# Minibinder variants against the bacterial UPF0235 protein Lade_1331

A tryptophan in a helix near the N terminus is the most distinctive residue of this site on Lade_1331, a bacterial UPF0235 protein. The site also takes in a largely hydrophobic strand and a C-terminal stretch that runs from a helix into a loop rich in polar and charged residues.

Target sequence: MLSNWLRLKIMWFKIQDQYVTFQIIAKPNAKKTALVKITEHELYIAIHAKPHKGEANKELLLFLSKLFATPKSSITLKGEHSKYKHVVVPLTASLQKIINDPSLLLNETKDSS

Starting minibinder, 63 residues: PPYQLSDLSVEVPSKAAGERRRREVIALAARNGYEAKVRFVNPDPDDPNSYFVAAFVRPRPPQ

This is the structural model for those sequences.
Amino acid sequence: MLSNWLRLKIMWFKIQDQYVTFQIIAKPNAKKTALVKITEHELYIAIHAKPHKGEANKELLLFLSKLFATPKSSITLKGEHSKYKHVVVPLTASLQKIINDPSLLLNETKDSS
Amino acid sequence: PPYQLSDLSVEVPSKAAGERRRREVIALAARNGYEAKVRFVNPDPDDPNSYFVAAFVRPRPPQ
């Protein structure tokens, strides 16, 4: 008997051909840039940069490049003038590992032996 | 099978509440035939009471 609170919810990403699309909510003017929340629909990313046009987007792309181990030039950002953004990332082996285990986006030091 | 985000994910007011939630998630998943991973995030470094518990689950592989 499975409870509805254990029912899997999906899909903050969409795979098409050789690309993966993520929905992102960007929150500028933060103390530091970080992934701050994951929901079934979006990644919430705090951005240190002020909400000046272009600067927050540059910082977001740099952060996503590191997060997905993907060059900035390969990442397409849509919704440049909105906090509601879509990001298209090539489906590499590194990204496939994250898709298979999204907990990798939130690396915590676990107690080791 | 891939891990997926679970509805058991929640914001909590302290690290202690987060650790309690982690134990609850793992026990509940195991009872229902799931494997679970739990991660903590402090989404606002300036707010010591801002924690997010991310719960990821997958069905236990067949024997």

In the starting model, binder D7, L8 and L28 lay against that tryptophan, W5. Binder L5, V41, P43 and F52 covered the target segment from V36 to T39, while binder Y3, R22, K37, R39, F40 and F56 met the stretch from N100 to E108. All structures and binding outcomes here were computed, and none was measured. Each variant was made from and compared with the parent, meaning the best design at that point. Edits always refer to the binder.

1. R39H came out far behind the starting design in the prediction. Binder R39, on the second strand, had rested against target S103, L106 and E108, and with histidine there the binder could not be placed reliably. Histidine is shorter and mostly uncharged, so this position probably needs reach, positive charge or both.

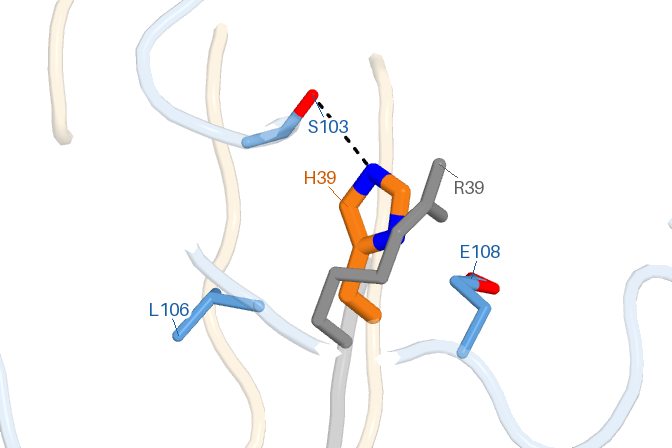
R39H beside target S103, L106 and E108, with the old side chain in gray, the new one in orange and target residues in blue. Dashes in these pictures mark polar contacts in a single prediction; the description keeps to bonds found in a majority of the models.

2. F40I/P43M improved predicted binding and became the parent. On the second strand, binder I40 kept the backbone hydrogen bond to target E108 but gave up the packing that phenylalanine had made there. In the following loop, M43 touched target V36 and K37, where proline had reached only V36. A flexible, nonpolar side chain may fit well along that strand, although neither edit was tested alone. Binder D7 also lost contact with target W5.

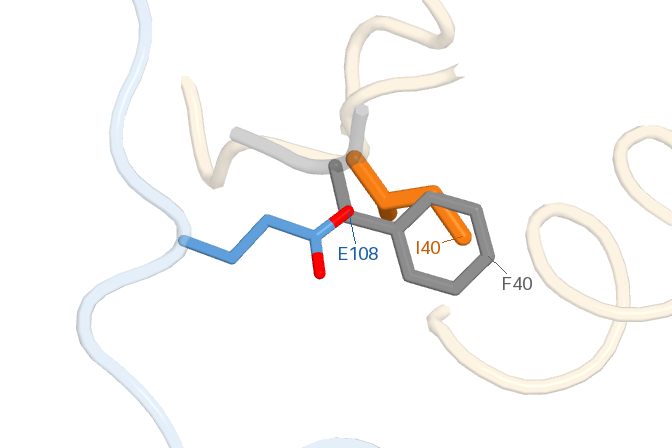
F40I shown with target E108.

3. L8Y left predicted binding about the same, and the parent was retained. The leucine in this binder loop had packed against target W5, whereas tyrosine only grazed it. Elsewhere, binder E11 gained packing against target K37, and binder R39 lost a hydrogen bond to target S103. Either these changes offset one another or close contact from position 8 mattered little.

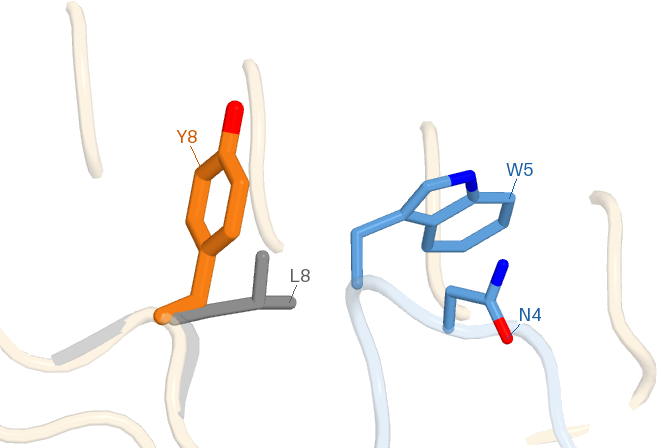
L8Y shown with target N4 and W5.

4. Y51D came out level with the parent in the prediction and was not kept. Neither tyrosine nor aspartate made a consistent target contact from this position on the binder's third strand. That probably explains why replacing an aromatic ring with a small acidic group had so little effect.

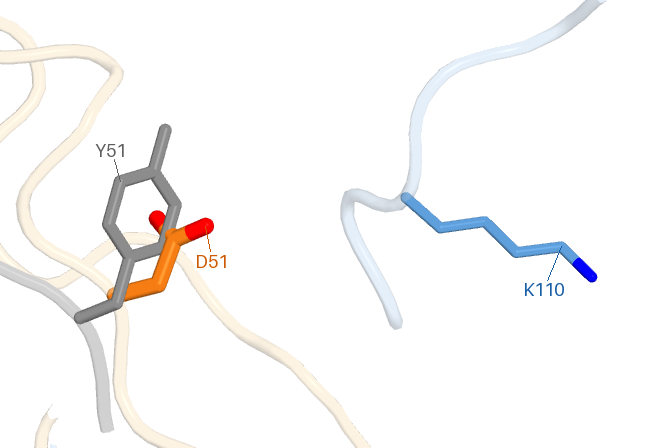
Y51D shown with target K110.

5. With L28E/M43T, predicted binding was essentially unchanged, so the parent stayed. Binder E28, on the helix, still lay against target W5 and added a hydrogen bond to it, as a carboxylate can with an indole NH. The shorter T43 lost target K37 and scarcely reached V36, and binder R39 lost a hydrogen bond to target S103. A gain at one position may have masked a loss at the other, or both edits may have been neutral.

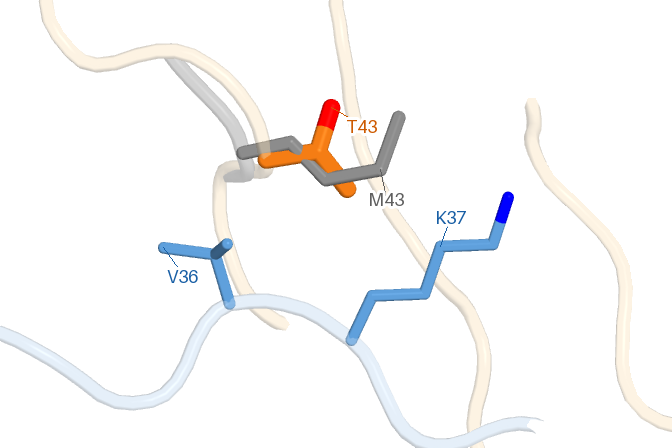
M43T shown with target V36 and K37.

6. Y3G/A54R sharply reduced predicted binding. In the parent, binder Y3 had formed a backbone-to-backbone hydrogen bond with target N100 and leaned on D101, while binder A54, on the third strand, had just brushed target L106. The variant gave no dependable model of the complex. Glycine removes the ring and loosens the backbone, and arginine puts a bulky charged group near a leucine, so either edit could have been responsible.

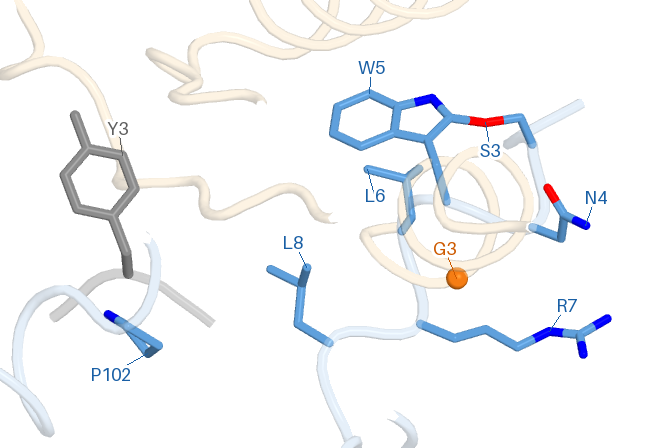
Y3G, with the variant laid onto the parent's pose, shown with target S3 through L8 and P102.

7. L28F/V38K fell far behind the parent in the prediction. Binder F28 spread over target L2, W5 and L6, where leucine had met only W5, and position 38 remained in marginal contact with target E108. Binder D7 regained target W5, but binder N32 lost it, and binder K37 no longer packed against target D101 and S103. The ring may have shifted the binder away from the C-terminal stretch, or lysine may have unsettled the second strand, since valine favors that conformation. The two effects could not be separated.

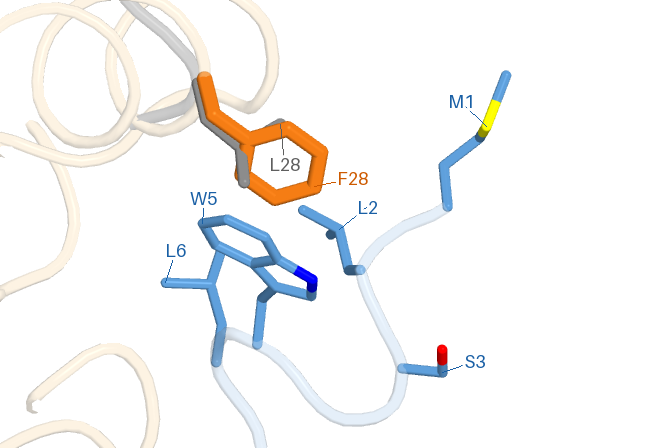
L28F shown with target M1, L2, S3, W5 and L6.

8. Predicted binding was reduced by S6M. Serine in this binder loop had hardly touched target W5, while methionine packed against W5, L6 and K9. Its neighbors changed too: binder Q4 met target K9, and binder L5 gained a backbone hydrogen bond with target I10 and contact with W12 while losing T39. The loop seems to have been drawn toward the target's N-terminal segment, into an arrangement that was less favorable despite the added contacts.

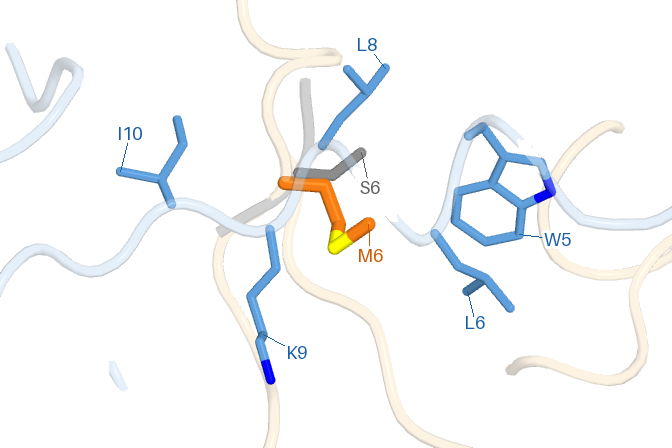
S6M shown with target W5, L6, L8, K9 and I10.

9. Y3F caused a large drop in predicted binding. Binder Y3 had held target N100 through its backbone and packed against D101, but with phenylalanine no trustworthy placement emerged. The edit removes only a hydroxyl, which suggests that this group mattered, although the parent's contacts do not show why. Loss of the tyrosine could therefore have been enough to account for variant 6.

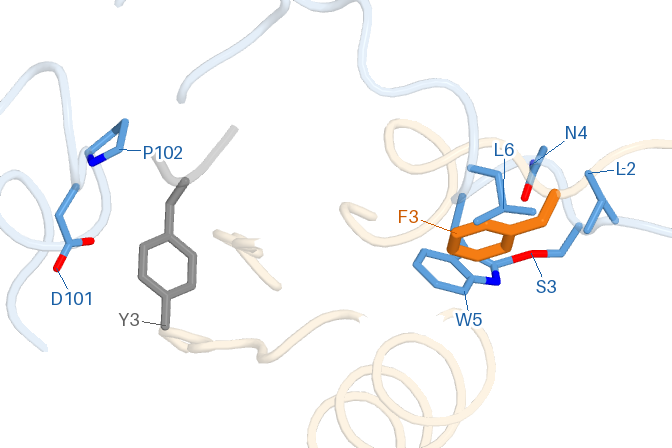
Y3F, with the variant laid onto the parent's pose, shown with target L2 through L6, D101 and P102.

10. Q4F made no appreciable difference to predicted binding and was not carried forward. Glutamine and phenylalanine both rested on target L8 from the binder's N-terminal loop, so the ring apparently offered little extra. Binder D7 picked up target N4, and binder E19 came close to the similarly charged target E108.

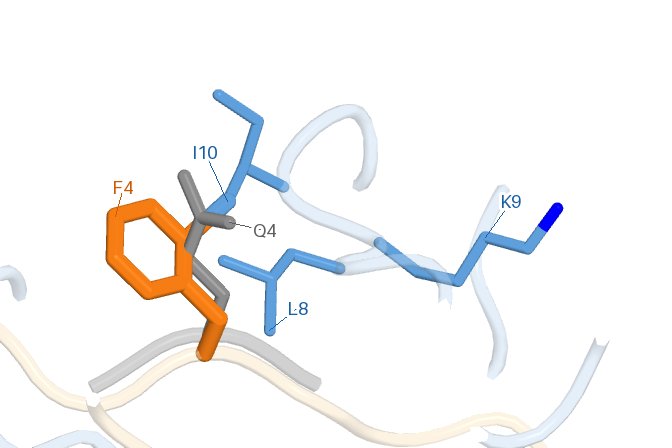
Q4F shown with target L8, K9 and I10.

11. M43W came out behind in the prediction. Tryptophan reached the same target residues as methionine, V36 and K37. However, binder D46 lost its packing against target K31, binder R39 lost a hydrogen bond to target S103, and binder E19 approached the acidic target E108. Binder N32 gained contact with target L2. The rigid indole may have been accommodated only by small displacements across the interface.

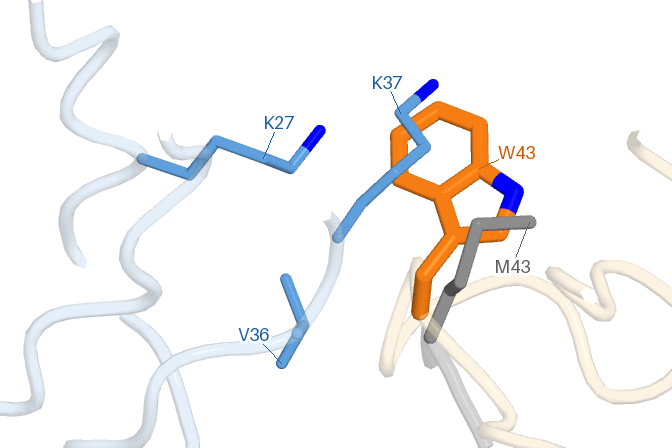
M43W shown with target K27, V36 and K37.

12. K15R/R39K came out ahead in the prediction, and both edits joined F40I/P43M in the parent. Binder K15, on the helix, had only skimmed target K110 and D111, whereas arginine formed a salt bridge with E108 and a hydrogen bond to the T109 backbone. Binder K39 kept arginine's hydrogen bonds to the backbones of target S103 and L106 and its packing against L106, but lost a further bond to S103 and the packing against S103 and E108. Binder E19 again sat near target E108. The new R15 contacts are a plausible source of the gain, though the edits were not separated. Set beside R39H, the result suggests that position 39 suits a long, positive side chain able to reach backbone carbonyls.

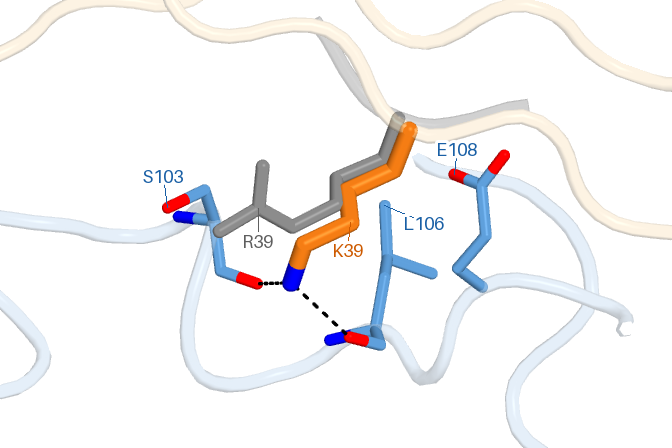
R39K shown with target S103, L106 and E108.

13. K37E/F52L greatly reduced predicted binding. Binder K37 had formed a salt bridge with target D101 and packed against D101 and S103, while binder F52 had lain against the target's own K37. The variant's position on the target was too uncertain for new contacts to be read. Glutamate facing D101 would be expected to turn attraction into repulsion, and leucine offers less surface to a lysine chain than an aromatic ring does. Either or both may have contributed.

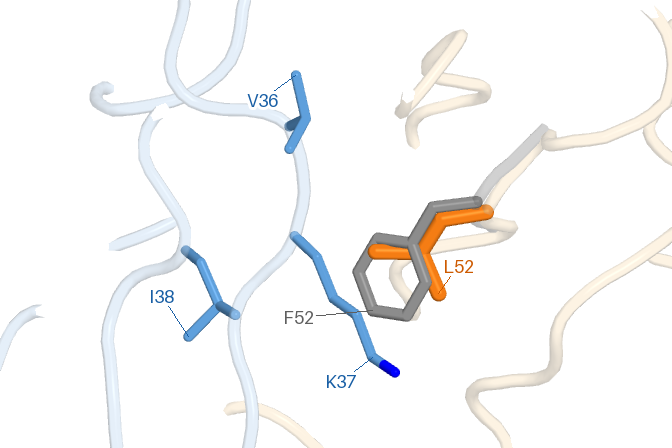
F52L, with the variant laid onto the parent's pose, shown with target V36, K37 and I38.

14. R22M put the design behind its parent in the prediction. From the binder's helix, R22 had formed a salt bridge with target E108, and methionine found no lasting contact in its place. Binder E19 moved away from target E108 and binder E11 gained packing against target K37, without making up the difference. Methionine retains much of arginine's length, so the charged tip was probably what counted.

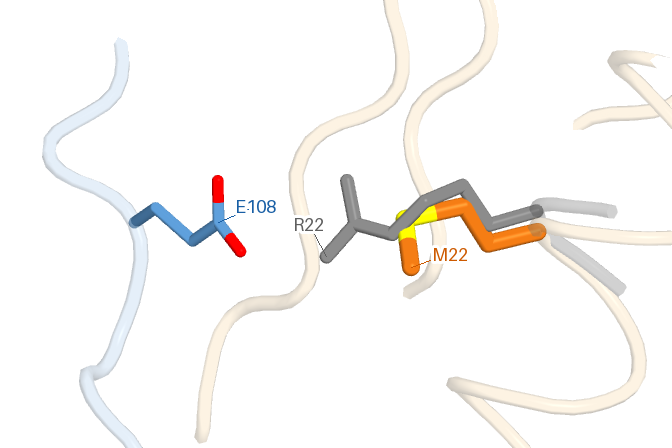
R22M shown with target E108.

15. For L5F/M43W, predicted binding was much reduced. Binder F5 kept leucine's contacts with target I38 and T39 and added I10, while W43 again covered target V36 and K37. Binder F56 gained target I38, but binder K37 lost its packing against target S103. M43W alone had been unfavorable in an earlier parent. The larger drop here hints that extra bulk at position 5 added to the cost, although L5F was never tested alone.

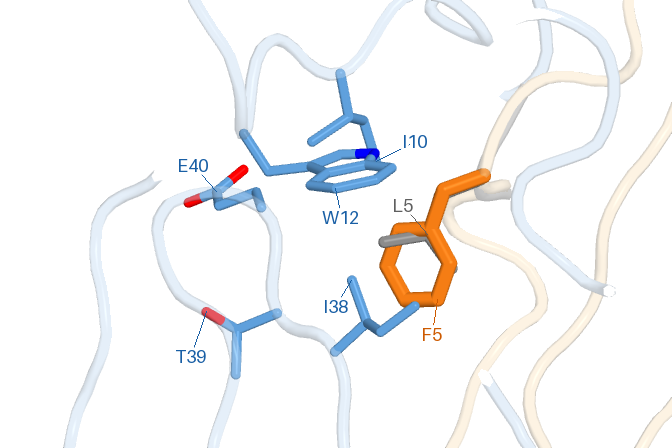
L5F shown with target I10, W12, I38, T39 and E40.

16. Y51W improved predicted binding and was carried into the parent. Where tyrosine had made no consistent contact, tryptophan packed against target T109. Binder R15 also exchanged its salt bridge with target E108 for a hydrogen bond to the backbone of target K110. The larger ring apparently spanned a gap to the C-terminal loop that neither tyrosine nor the aspartate of variant 4 could close.

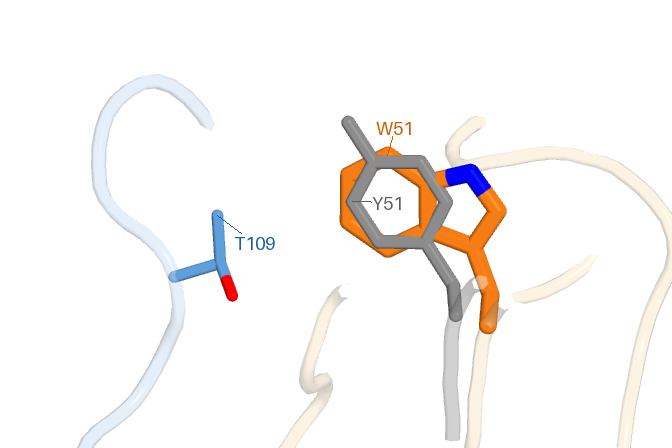
Y51W shown with target T109.

17. L8W/N42T finished behind the parent in the prediction. Binder W8 lost the contact that leucine had made with target W5, whereas T42 preserved asparagine's backbone hydrogen bond and packing with target T109. Binder L28, V41 and P45 also lost their contacts with target W5, V36 and K31, respectively. In return, binder R15 regained its bridge to target E108 and binder K39 packed against target S103. Since L8Y had weakened the W5 contact without penalty, the wider loss of packing is the likelier explanation, but it cannot be assigned to one edit.

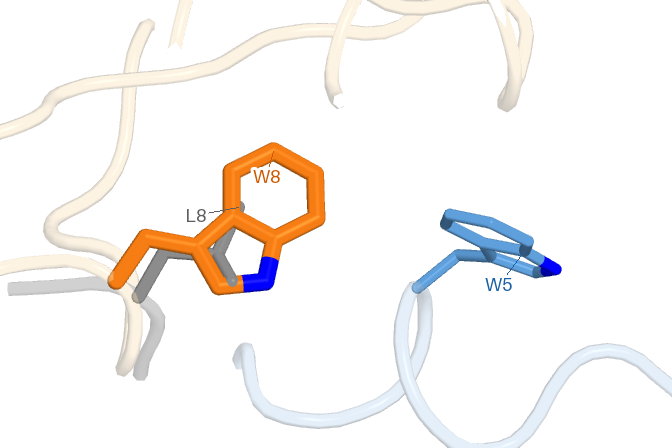
L8W shown with target W5.

The best design was variant 16, which carried K15R/R39K/F40I/P43M/Y51W. It came out far ahead of the starting design in the prediction, and its interface was modelled with confidence.

Final sequence: PPYQLSDLSVEVPSRAAGERRRREVIALAARNGYEAKVKIVNMDPDDPNSWFVAAFVRPRPPQ

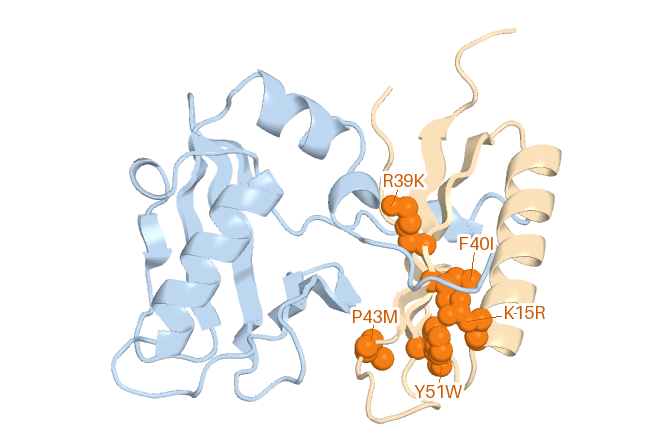
The whole final complex, with the target in pale blue, the binder in pale orange and the side chains that differ from the start as orange spheres.

The predictions favored a binder that meets the target's C-terminal stretch with long, positive side chains. In the final model, binder K37 paired with target D101, and binder R22 with target E108. Binder K39 hydrogen-bonded to the target backbone at S103 and L106, and binder R15 did so at T109 and K110. Binder I40 and N42 held the same loop through their backbones, supported by the large ring of W51 against target T109. Tyrosine was strongly favored at binder position 3, beside target N100 and D101.

Along the target strand, the favored design used mostly nonpolar side chains: binder L5 against target I38, binder V41 and M43 against target V36, and binder F52 against target K37. Around the target's N-terminal helix, binder positions 4, 8 and 28 tolerated some changes, but no variant that added contact with target W5 came out ahead.

The predictions argued against histidine at binder position 39, removal of the charge at 22, methionine at 6, tryptophan at 43 and even phenylalanine at 3. An acidic residue at 37, phenylalanine at 5 or 28 and tryptophan at 8 also warrant caution, although that evidence came from paired edits. Added bulk was favored where it reached the C-terminal loop, and generally disfavored where existing contacts gave way around it.